Researcher: The target is a bulb-type lectin domain-containing protein: MFSKLILLLTCVNFIWTFSNKLEPDSCLNRGQSIQSFNGCFQLIMQDDGNLVIYRLSKKEAIWASATDRTCSNRACMQGDGNFVVYDCQNKATWASGTNDHEGSSIYMQNDGNLVIYAWPSGRAIWASNTQTWC

The starting antibody Fv, numbered sequentially along each chain, is: VH: EVQLVQSGAEVKKPGSSVKVSCKASGGTFKKSAFSWVRQAPGQGLEWMGVIILILGETNYAQKFQGRVTITADESTSTAYMELSSLRSEDTAVYYCARSVGVSLQFDSWGQGTLVTVSS VL: NFMLTQPHSVSESPGKTVTISCTRSSGSIGRGYVQWYQQRPGSAPTTVIYENDERPSGVPDRFSGSIDSSSNSASLTISGLKTEDEADYYCQSYEYYDFISVFGGGTKLTVL

The predicted pose of the binder on its target:
């Protein structure tokens, strides 16, 4: 969630911080993404309505919601712990099914797995199961 | 079942740095988080920061921000804490503590490393 | 950040029950699980309670933990007190989303 731009008059230093997570009640709109901190894996809400994990080193899709060819336009980490893709009519087109886990966040991990952790326990309650090499 | 073995005691001068190691065995290192906790003589436990390996994320208590660096080496299953610009009040026993995944519930503790800062 | 406040000391006779409190200064006590650690002199801490009220393997069931939302606090209760229970006890909790942890100031338990 946190992108930081620091611009100094005597030098142009950009500190771009990409988020590796979505906190409760945060969404990815079309074209938006989160990325693992090692730079290898990206979760992106695509303009075609598909939510996709890419292995960036090989330009390879390793997971998808399969919501392409729909008017899906956002992926939301809901406050109830469910991670849901919604279309232009606010209909769910994909969901993790993890409601009843208030305060959960979803993380794009350095191992290529996308994981929802229940909070405050820290227990994994859903995963894409896409662990792979960088 | 997870065992944490720390490096030996150190005596340091003010203004220098110390790096304490914490070697883990008996578990999956990359699925762990390692916190560093210190205890000055006669005082309580004070959390310094954490490294969460599966995320590649570190977080530090505000008091230590800018002076502490927590790192890990997966090839040796070892976590490290480096504290810079040492002062006499940094004299303490430094513990590593392990938790599973992204949790901060410690299930294993190292034996502690005494760091003495004296002129 | 928040603070966790514990009494400096408590004492009780063998066979009796003692309760050690841990009060959170800001934000709900329920925003992070509470853990309890036992530390004997010269030794590293050991975990006696995690996830508010769970015991690790090997911790006797006379150790129990609880949460009280109305007082915004956690408690460690030790029943059937034994002389071997003399130690310092620390509560610990965290703020979710930022992976920041806090210890209470510690409580010295004396068994008279």
């Amino acid at each position: 969630m946190f992108s930081k731009l620091i611009l100094l008059l005597t030098c142009v230093n950009f500190i771009w911080t990409f988020s590796n997570k979505l906190e409760p009640d945060s969404c990815l709109n079309r074209g938006q993404s989160i990325q693992s901190f090692n730079g290898c894996f990206q979760l992106i809400m695509q303009d075609d309505g598909n939510l996709v994990i890419y292995r960036l080193s090989k330009k390879e899709a390793i997971w998808a919601s399969a919501t392409d060819r729909t008017c899906s336009n956002r992926a939301c980490m809901q406050g109830d712990g469910n991670f849901v893709v919604y279309d232009c009519q606010n209909k769910a087109t994909w969901a993790s099914g993890t409601n009843d886990h208030e305060g959960s966040s979803i993380y794009m991990q350095n191992d290529g797995n996308l994981v929802i952790y229940a909070w405050p326990s820290g227990r994994a309650i859903w995963a894409s199961n896409t662990q792979t090499w960088c | 079942e997870v065992q944490l073995v720390q490096s030996g005691a150190e005596v340091k001068k003010p203004g220098s740095s110390v790096k304490v190691s914490c070697k883990a065995s008996g578990g999956t290192f990359k699925k762990s988080a390692f916190s560093w906790v210190r205890q000055a003589p006669g005082q309580g436990l004070e959390w310094m920061g954490v490294i969460i390996l599966i995320l590649g994320e570190t977080n530090y208590a505000q008091k230590f921000q800018g002076r502490v660096t927590i790192t890990a080496d997966e090839s040796t299953s070892t976590a490290y804490m480096e504290l810079s610009s040492l002062r006499s009040e940094d004299t303490a026993v430094y513990y590593c503590a392990r938790s599973v995944g992204v949790s901060l519930q410690f299930d294993s503790w190292g034996q502690g490393t005494l760091v003495t800062v004296s002129s | 950040n928040f603070m966790l406040t514990q009494p400096h000391s408590v004492s009780e006779s063998p066979g009796k029950t003692v309760t050690i409190s841990c009060t959170r200064s800001s934000g709900s006590i329920g925003r992070g699980y509470v853990q309890w650690y036992q530390q004997r002199p010269g030794s590293a801490p050991t975990t006696v309670i995690y996830e508010n009220d769970e015991r690790p393997s090997g911790v006797p069931d006379r150790f129990s933990g609880s949460i009280d939302s109305s007082s915004n606090s956690a408690s460690l209760t030790i029943s059937g007190l034994k002389t071997e229970d003399e130690a310092d006890y620390y509560c610990q909790s965290y703020e979710y989303y930022d992976f920041i942890s806090v210890f209470g100031g510690g409580t010295k338990l004396t068994v008279l």

Modeller: All structures and effects on binding here are computed, not measured.

Researcher: With H: and L: marking the antibody's heavy and light chains, and target residues unprefixed, what do H:Ser103Leu and L:Tyr33His do together?

Modeller: Predicted binding is greatly reduced. Originally, L:Tyr33 rests against Pro120 and Ser121, while H:Ser103 only grazes Ser121. The candidate cannot be placed reliably on the target, so its contacts are unknown, and neither change can be blamed alone. The starting design remains the template, the best so far.

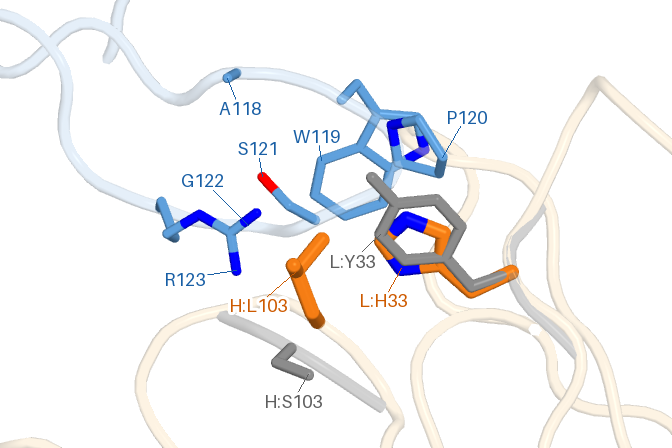
L:Tyr33His and H:Ser103Leu are overlaid on the earlier pose beside Ala118 through Arg123, with old side chains gray, new ones orange and target residues blue. Throughout, dashed lines are the polar contacts of just the one model drawn; the text goes by what most predictions agree on, which may be fewer bonds.

Researcher: What about L:Gly30Arg, in CDR-L1?

Modeller: Predicted affinity is higher. The glycine has no lasting contact with the target, whereas the long arginine just reaches Pro120. So slight a touch hardly explains the gain. This candidate becomes the template.

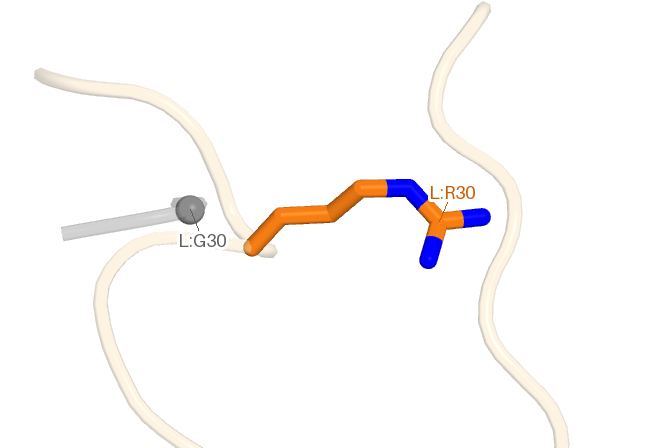
L:Gly30Arg is shown with no target residue near enough to draw.

Researcher: How does L:Glu54Lys, in CDR-L2, fare?

Modeller: Predicted binding is essentially unchanged. The glutamate makes no persistent contact, and the lysine puts a positive charge near the positive Arg123. Like charges repel, but no clear cost appears here. The template stays.

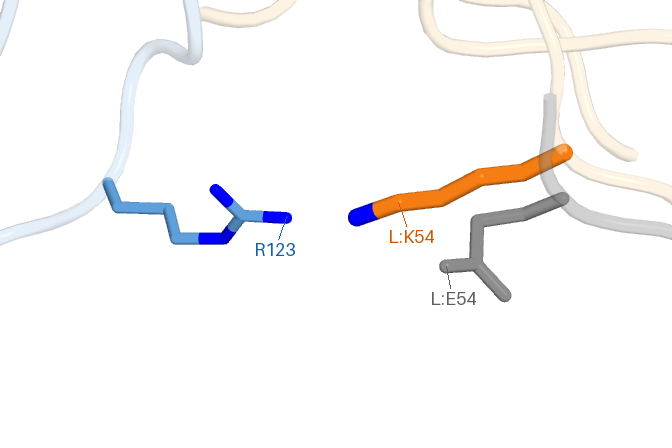
L:Glu54Lys is shown beside Arg123.

Researcher: And H:Ile54Thr with L:Arg31Leu?

Modeller: That pair is expected to reduce affinity sharply. In the template, H:Ile54 in CDR-H2 lies against Gln109 and Asp111 and shares a backbone-to-backbone hydrogen bond with Asn110. The backbone of L:Arg31 in CDR-L1 bonds to Trp119. The candidate has no dependable bound structure, so the damage could come from either site or both. Neither change is kept.

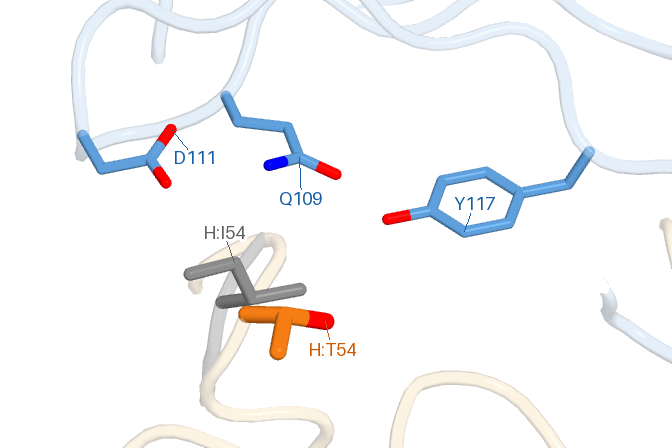
H:Ile54Thr is overlaid on the earlier pose near Gln109, Asp111 and Tyr117.

Researcher: What happens with L:Tyr96Asp, in CDR-L3?

Modeller: Predicted affinity stays about level. Both tyrosine and the smaller, charged aspartate sit against Trp119, which suggests this contact does not require an aromatic partner. The template keeps its tyrosine.

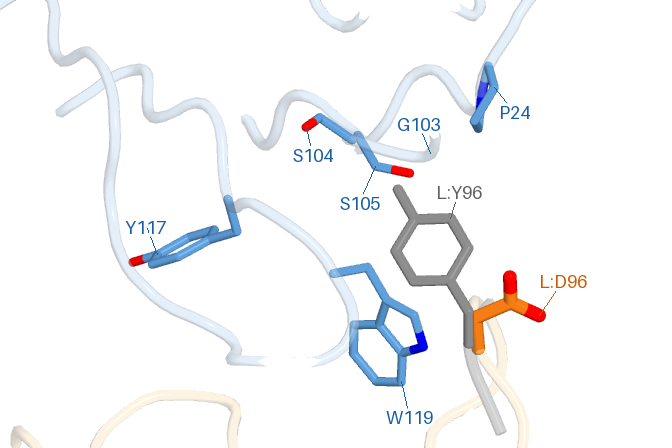
L:Tyr96Asp is shown with Pro24, Gly103, Ser104, Ser105, Tyr117 and Trp119.

Researcher: What does H:Val102Ile do in CDR-H3?

Modeller: It improves predicted binding. Isoleucine meets the same residues as valine, Tyr117 and Gly122, and its extra carbon may fill the space beside the tyrosine ring more snugly. The gain comes although L:Tyr94 loses its packing against Pro120. The change enters the template.

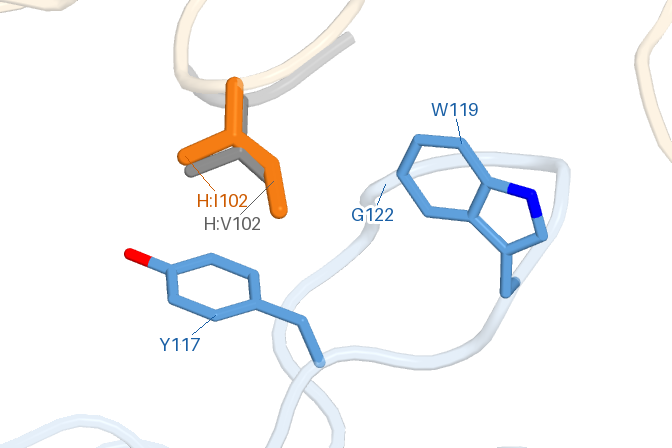
H:Val102Ile is shown among Tyr117, Trp119 and Gly122.

Researcher: Suppose L:Glu54Lys is combined with L:Tyr96Pro?

Modeller: The combination is expected to enhance affinity. L:Tyr96 touches Gly103 and Trp119 and hydrogen-bonds to the Gly103 backbone, whereas proline retains only the Trp119 contact. However, L:Tyr97 now leans on Gly103, and H:Ile102 reaches Trp119. Neither L:Glu54 nor L:Lys54 engages the target consistently.

Proline restricts the backbone and may settle CDR-L3 favorably. The lysine alone was neutral on an earlier template, which points toward the proline, but no candidate isolates it. Both changes are carried forward.

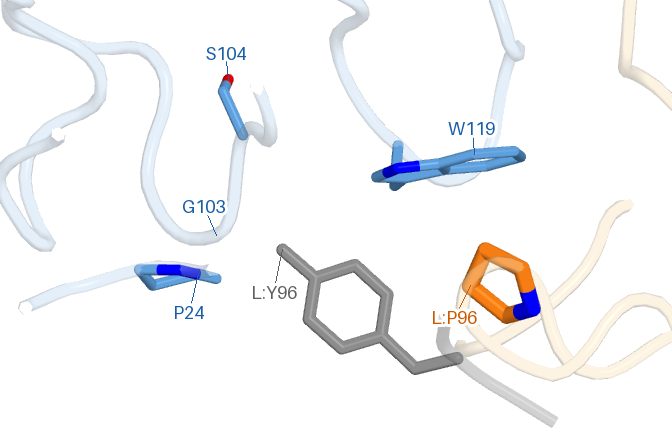
L:Tyr96Pro is shown with Pro24, Gly103, Ser104 and Trp119.

Researcher: How about H:Lys30Arg, in CDR-H1?

Modeller: It leaves predicted binding about the same. The lysine has no regular partner on the target, and arginine merely brushes Asp111. Their charges are complementary, but the encounter seems too marginal to matter. The lysine stays.

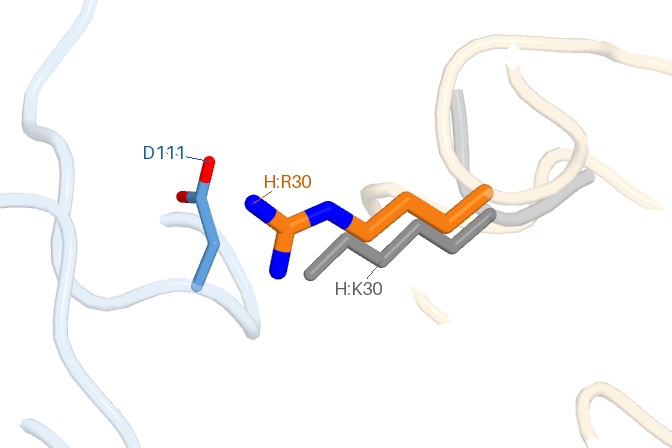
H:Lys30Arg is shown beside Asp111.

Researcher: What comes of L:Tyr33Leu plus L:Phe99Met?

Modeller: Predicted affinity is much lower. Leucine preserves the CDR-L1 contacts with Pro120 and Ser121. In CDR-L3, though, L:Phe99 nestles against Tyr107 and Trp119, and methionine holds neither. H:Ile102 and L:Pro96 also lose Trp119, while L:Arg31 gains packing there. The L:Tyr94 hydrogen bond moves from the backbone of Pro120 to that of Ser121, which H:Ser103 now bonds to as well.

Removing a flat ring from between aromatic neighbors is a plausible cause, but the leucine may contribute. The template stands.

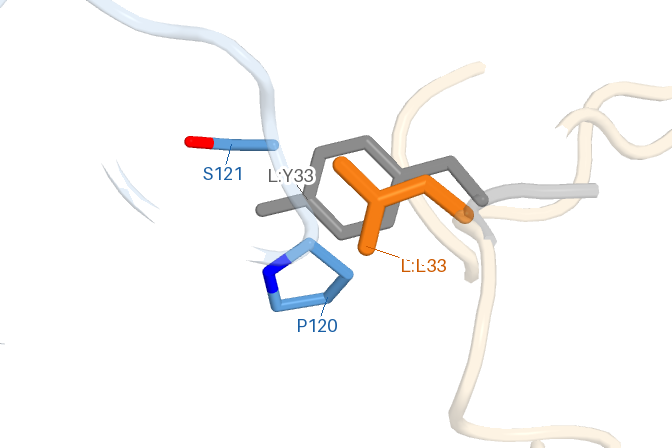
L:Tyr33Leu is shown with Pro120 and Ser121.

Researcher: And H:Ile54Tyr?

Modeller: Predicted binding is reduced. The backbone bond to Asn110 survives, but tyrosine loses isoleucine's fit against Gln109 and Asp111. Farther away, L:Tyr97 parts from Pro24 and Gly103, and L:Phe99 from Trp119. New hydrogen bonds from CDR-H3 to the backbones of Ser121 and Gly122 apparently do not compensate. The bulky ring may shift how the whole antibody sits. Isoleucine is retained.

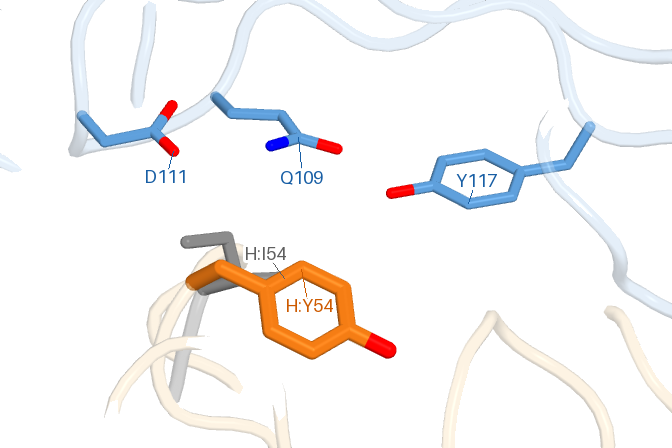
H:Ile54Tyr is shown near Gln109, Asp111 and Tyr117.

Researcher: What is the effect of L:Gly32Ile, in CDR-L1?

Modeller: It is expected to reduce affinity. Either residue only skims Pro120, and the losses lie elsewhere: H:Ile102 and L:Phe99 come away from Trp119, and L:Tyr97 from Gly103. Glycine permits backbone shapes that a branched residue resists, so a disturbed loop could be responsible. The change is dropped.

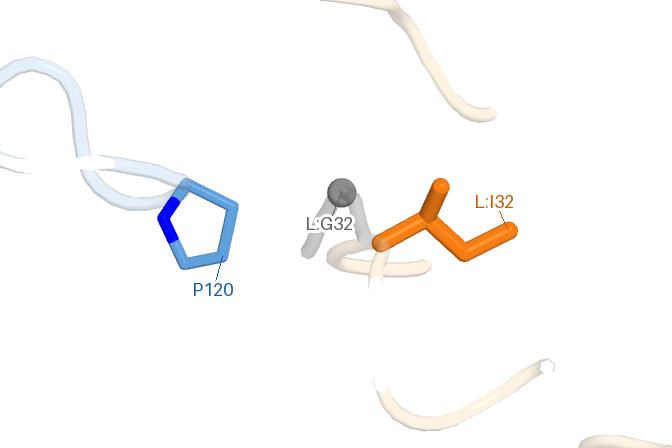
L:Gly32Ile is shown beside Pro120.

Researcher: Where does L:Tyr94Phe, in CDR-L3, lead?

Modeller: To lower predicted affinity. The tyrosine presses against Pro120 and hydrogen-bonds to its backbone. Phenylalanine lacks the hydroxyl, cannot make that bond and scarcely meets Pro120. L:Tyr97 also loses Gly103. Since the hydroxyl is the only chemical difference, it probably anchors this ring. The template keeps tyrosine.

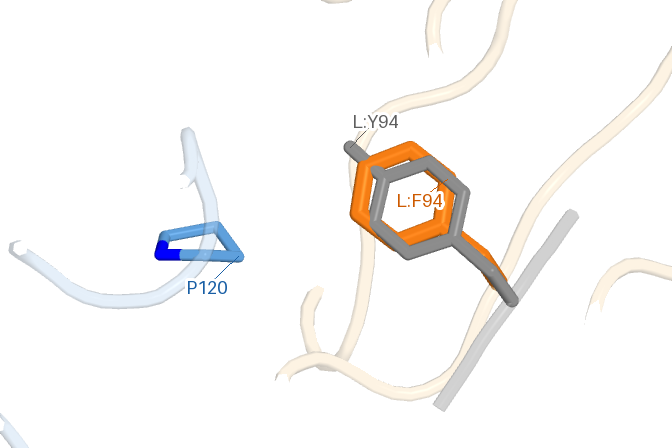
L:Tyr94Phe is shown next to Pro120.

Researcher: How does L:Pro96Leu compare?

Modeller: Predicted binding is improved. Proline contacts only Trp119, while leucine spreads across Trp119, Pro120 and Gly122. L:Arg31 also settles against Trp119, H:Gln105 bonds to the Ser121 backbone, and L:Tyr97 trades a bond to the Gly103 backbone for one to that of Ser105. Against this, H:Ile102 loses Trp119 and L:Tyr97 loses Pro24.

Leucine's nonpolar, branched tip seems to fit this target loop better than tyrosine, aspartate or proline does. This candidate is the new template.

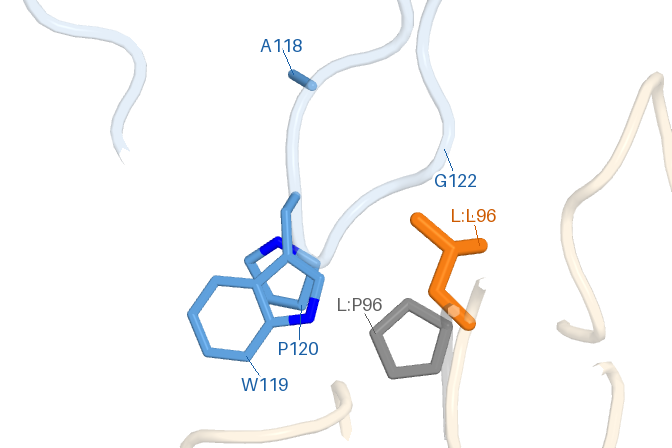
L:Pro96Leu is shown with Ala118, Trp119, Pro120 and Gly122.

Researcher: What about H:Lys30Arg alongside H:Ile54Val?

Modeller: Predicted binding is practically unchanged. The shorter valine keeps Gln109 and the backbone bond to Asn110 but gives up Asp111. Arginine, unlike the lysine, lies against Asp111 and Trp133, and L:Tyr97 regains its bond to the Gly103 backbone. Gains and losses may cancel, or each may be small. Neither change is adopted.

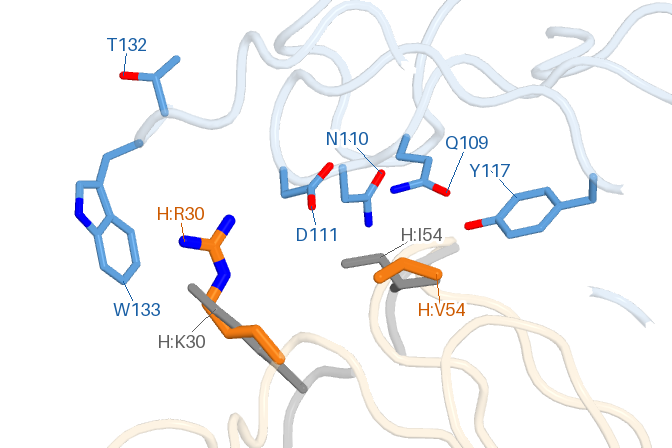
H:Ile54Val and H:Lys30Arg are shown with Gln109, Asn110, Asp111, Tyr117, Thr132 and Trp133.

Researcher: And L:Arg30Gly with L:Tyr94Ser?

Modeller: Predicted affinity is far lower. Glycine, like arginine, makes only glancing contact with Trp119 and Pro120. Serine loses the tyrosine's bond to the Pro120 backbone and finds no stable replacement, presumably because its hydroxyl cannot reach. The candidate also undoes the earlier favorable L:Gly30Arg, so both changes may contribute. The template is kept.

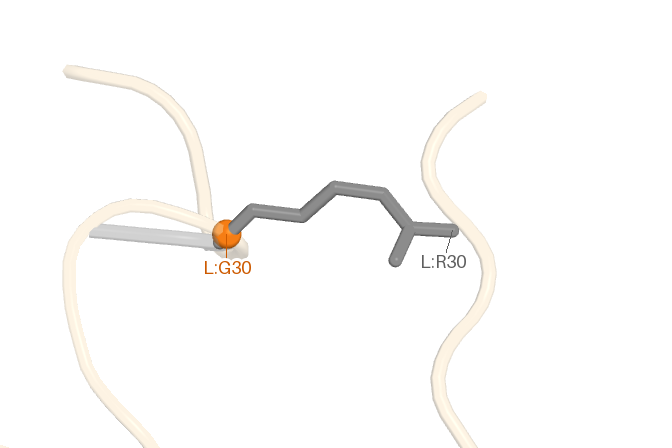
L:Arg30Gly is shown without target residues, as none lies close enough.

Researcher: Which design is best overall?

Modeller: The one carrying H:Val102Ile, L:Gly30Arg, L:Glu54Lys and, by way of proline, L:Tyr96Leu. Its predicted binding is greatly improved over the start, and its interface is modelled with confidence: VH: EVQLVQSGAEVKKPGSSVKVSCKASGGTFKKSAFSWVRQAPGQGLEWMGVIILILGETNYAQKFQGRVTITADESTSTAYMELSSLRSEDTAVYYCARSVGISLQFDSWGQGTLVTVSS VL: NFMLTQPHSVSESPGKTVTISCTRSSGSIRRGYVQWYQQRPGSAPTTVIYENDKRPSGVPDRFSGSIDSSSNSASLTISGLKTEDEADYYCQSYELYDFISVFGGGTKLTVL

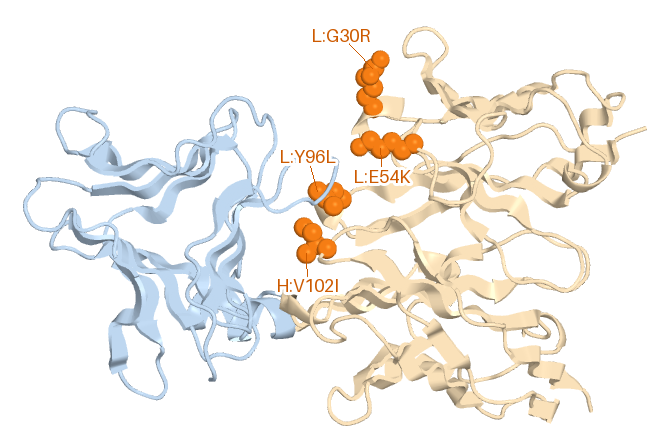
The final complex is shown with the target pale blue, the antibody pale orange and the side chains that differ from the start as orange spheres.

Researcher: What does this target want from a binder?

Modeller: The predictions favor close coverage of the stretch from Tyr117 to Arg123. Branched nonpolar side chains suit it, with H:Ile102 on Tyr117 and L:Leu96 across Trp119, Pro120 and Gly122. Around them, L:Arg31 meets Trp119 and L:Tyr33 covers Pro120 and Ser121. Polar groups secure the same loop: L:Tyr94 and H:Gln105 bond to its backbone, and L:Glu51 forms a salt bridge with Arg123.

Beside that loop, the aromatic L:Tyr97 and L:Phe99 join H:Leu55 at Tyr107, with L:Tyr97 also bonding to the backbones of Ser105 and Tyr117. H:Glu57 rests on Phe37, and the compact, branched H:Ile54 fits against Gln109 and Asp111. L:Arg30 is favored over glycine for unclear reasons, while L:Lys54 appears merely tolerated near Arg123.

The predictions argue against removing the L:Tyr94 hydroxyl, putting a bulky ring in place of H:Ile54, or a branched residue in place of L:Gly32. Replacing L:Tyr33, L:Phe99, L:Arg31 or H:Ser103 also looks risky, though that evidence comes only from paired changes.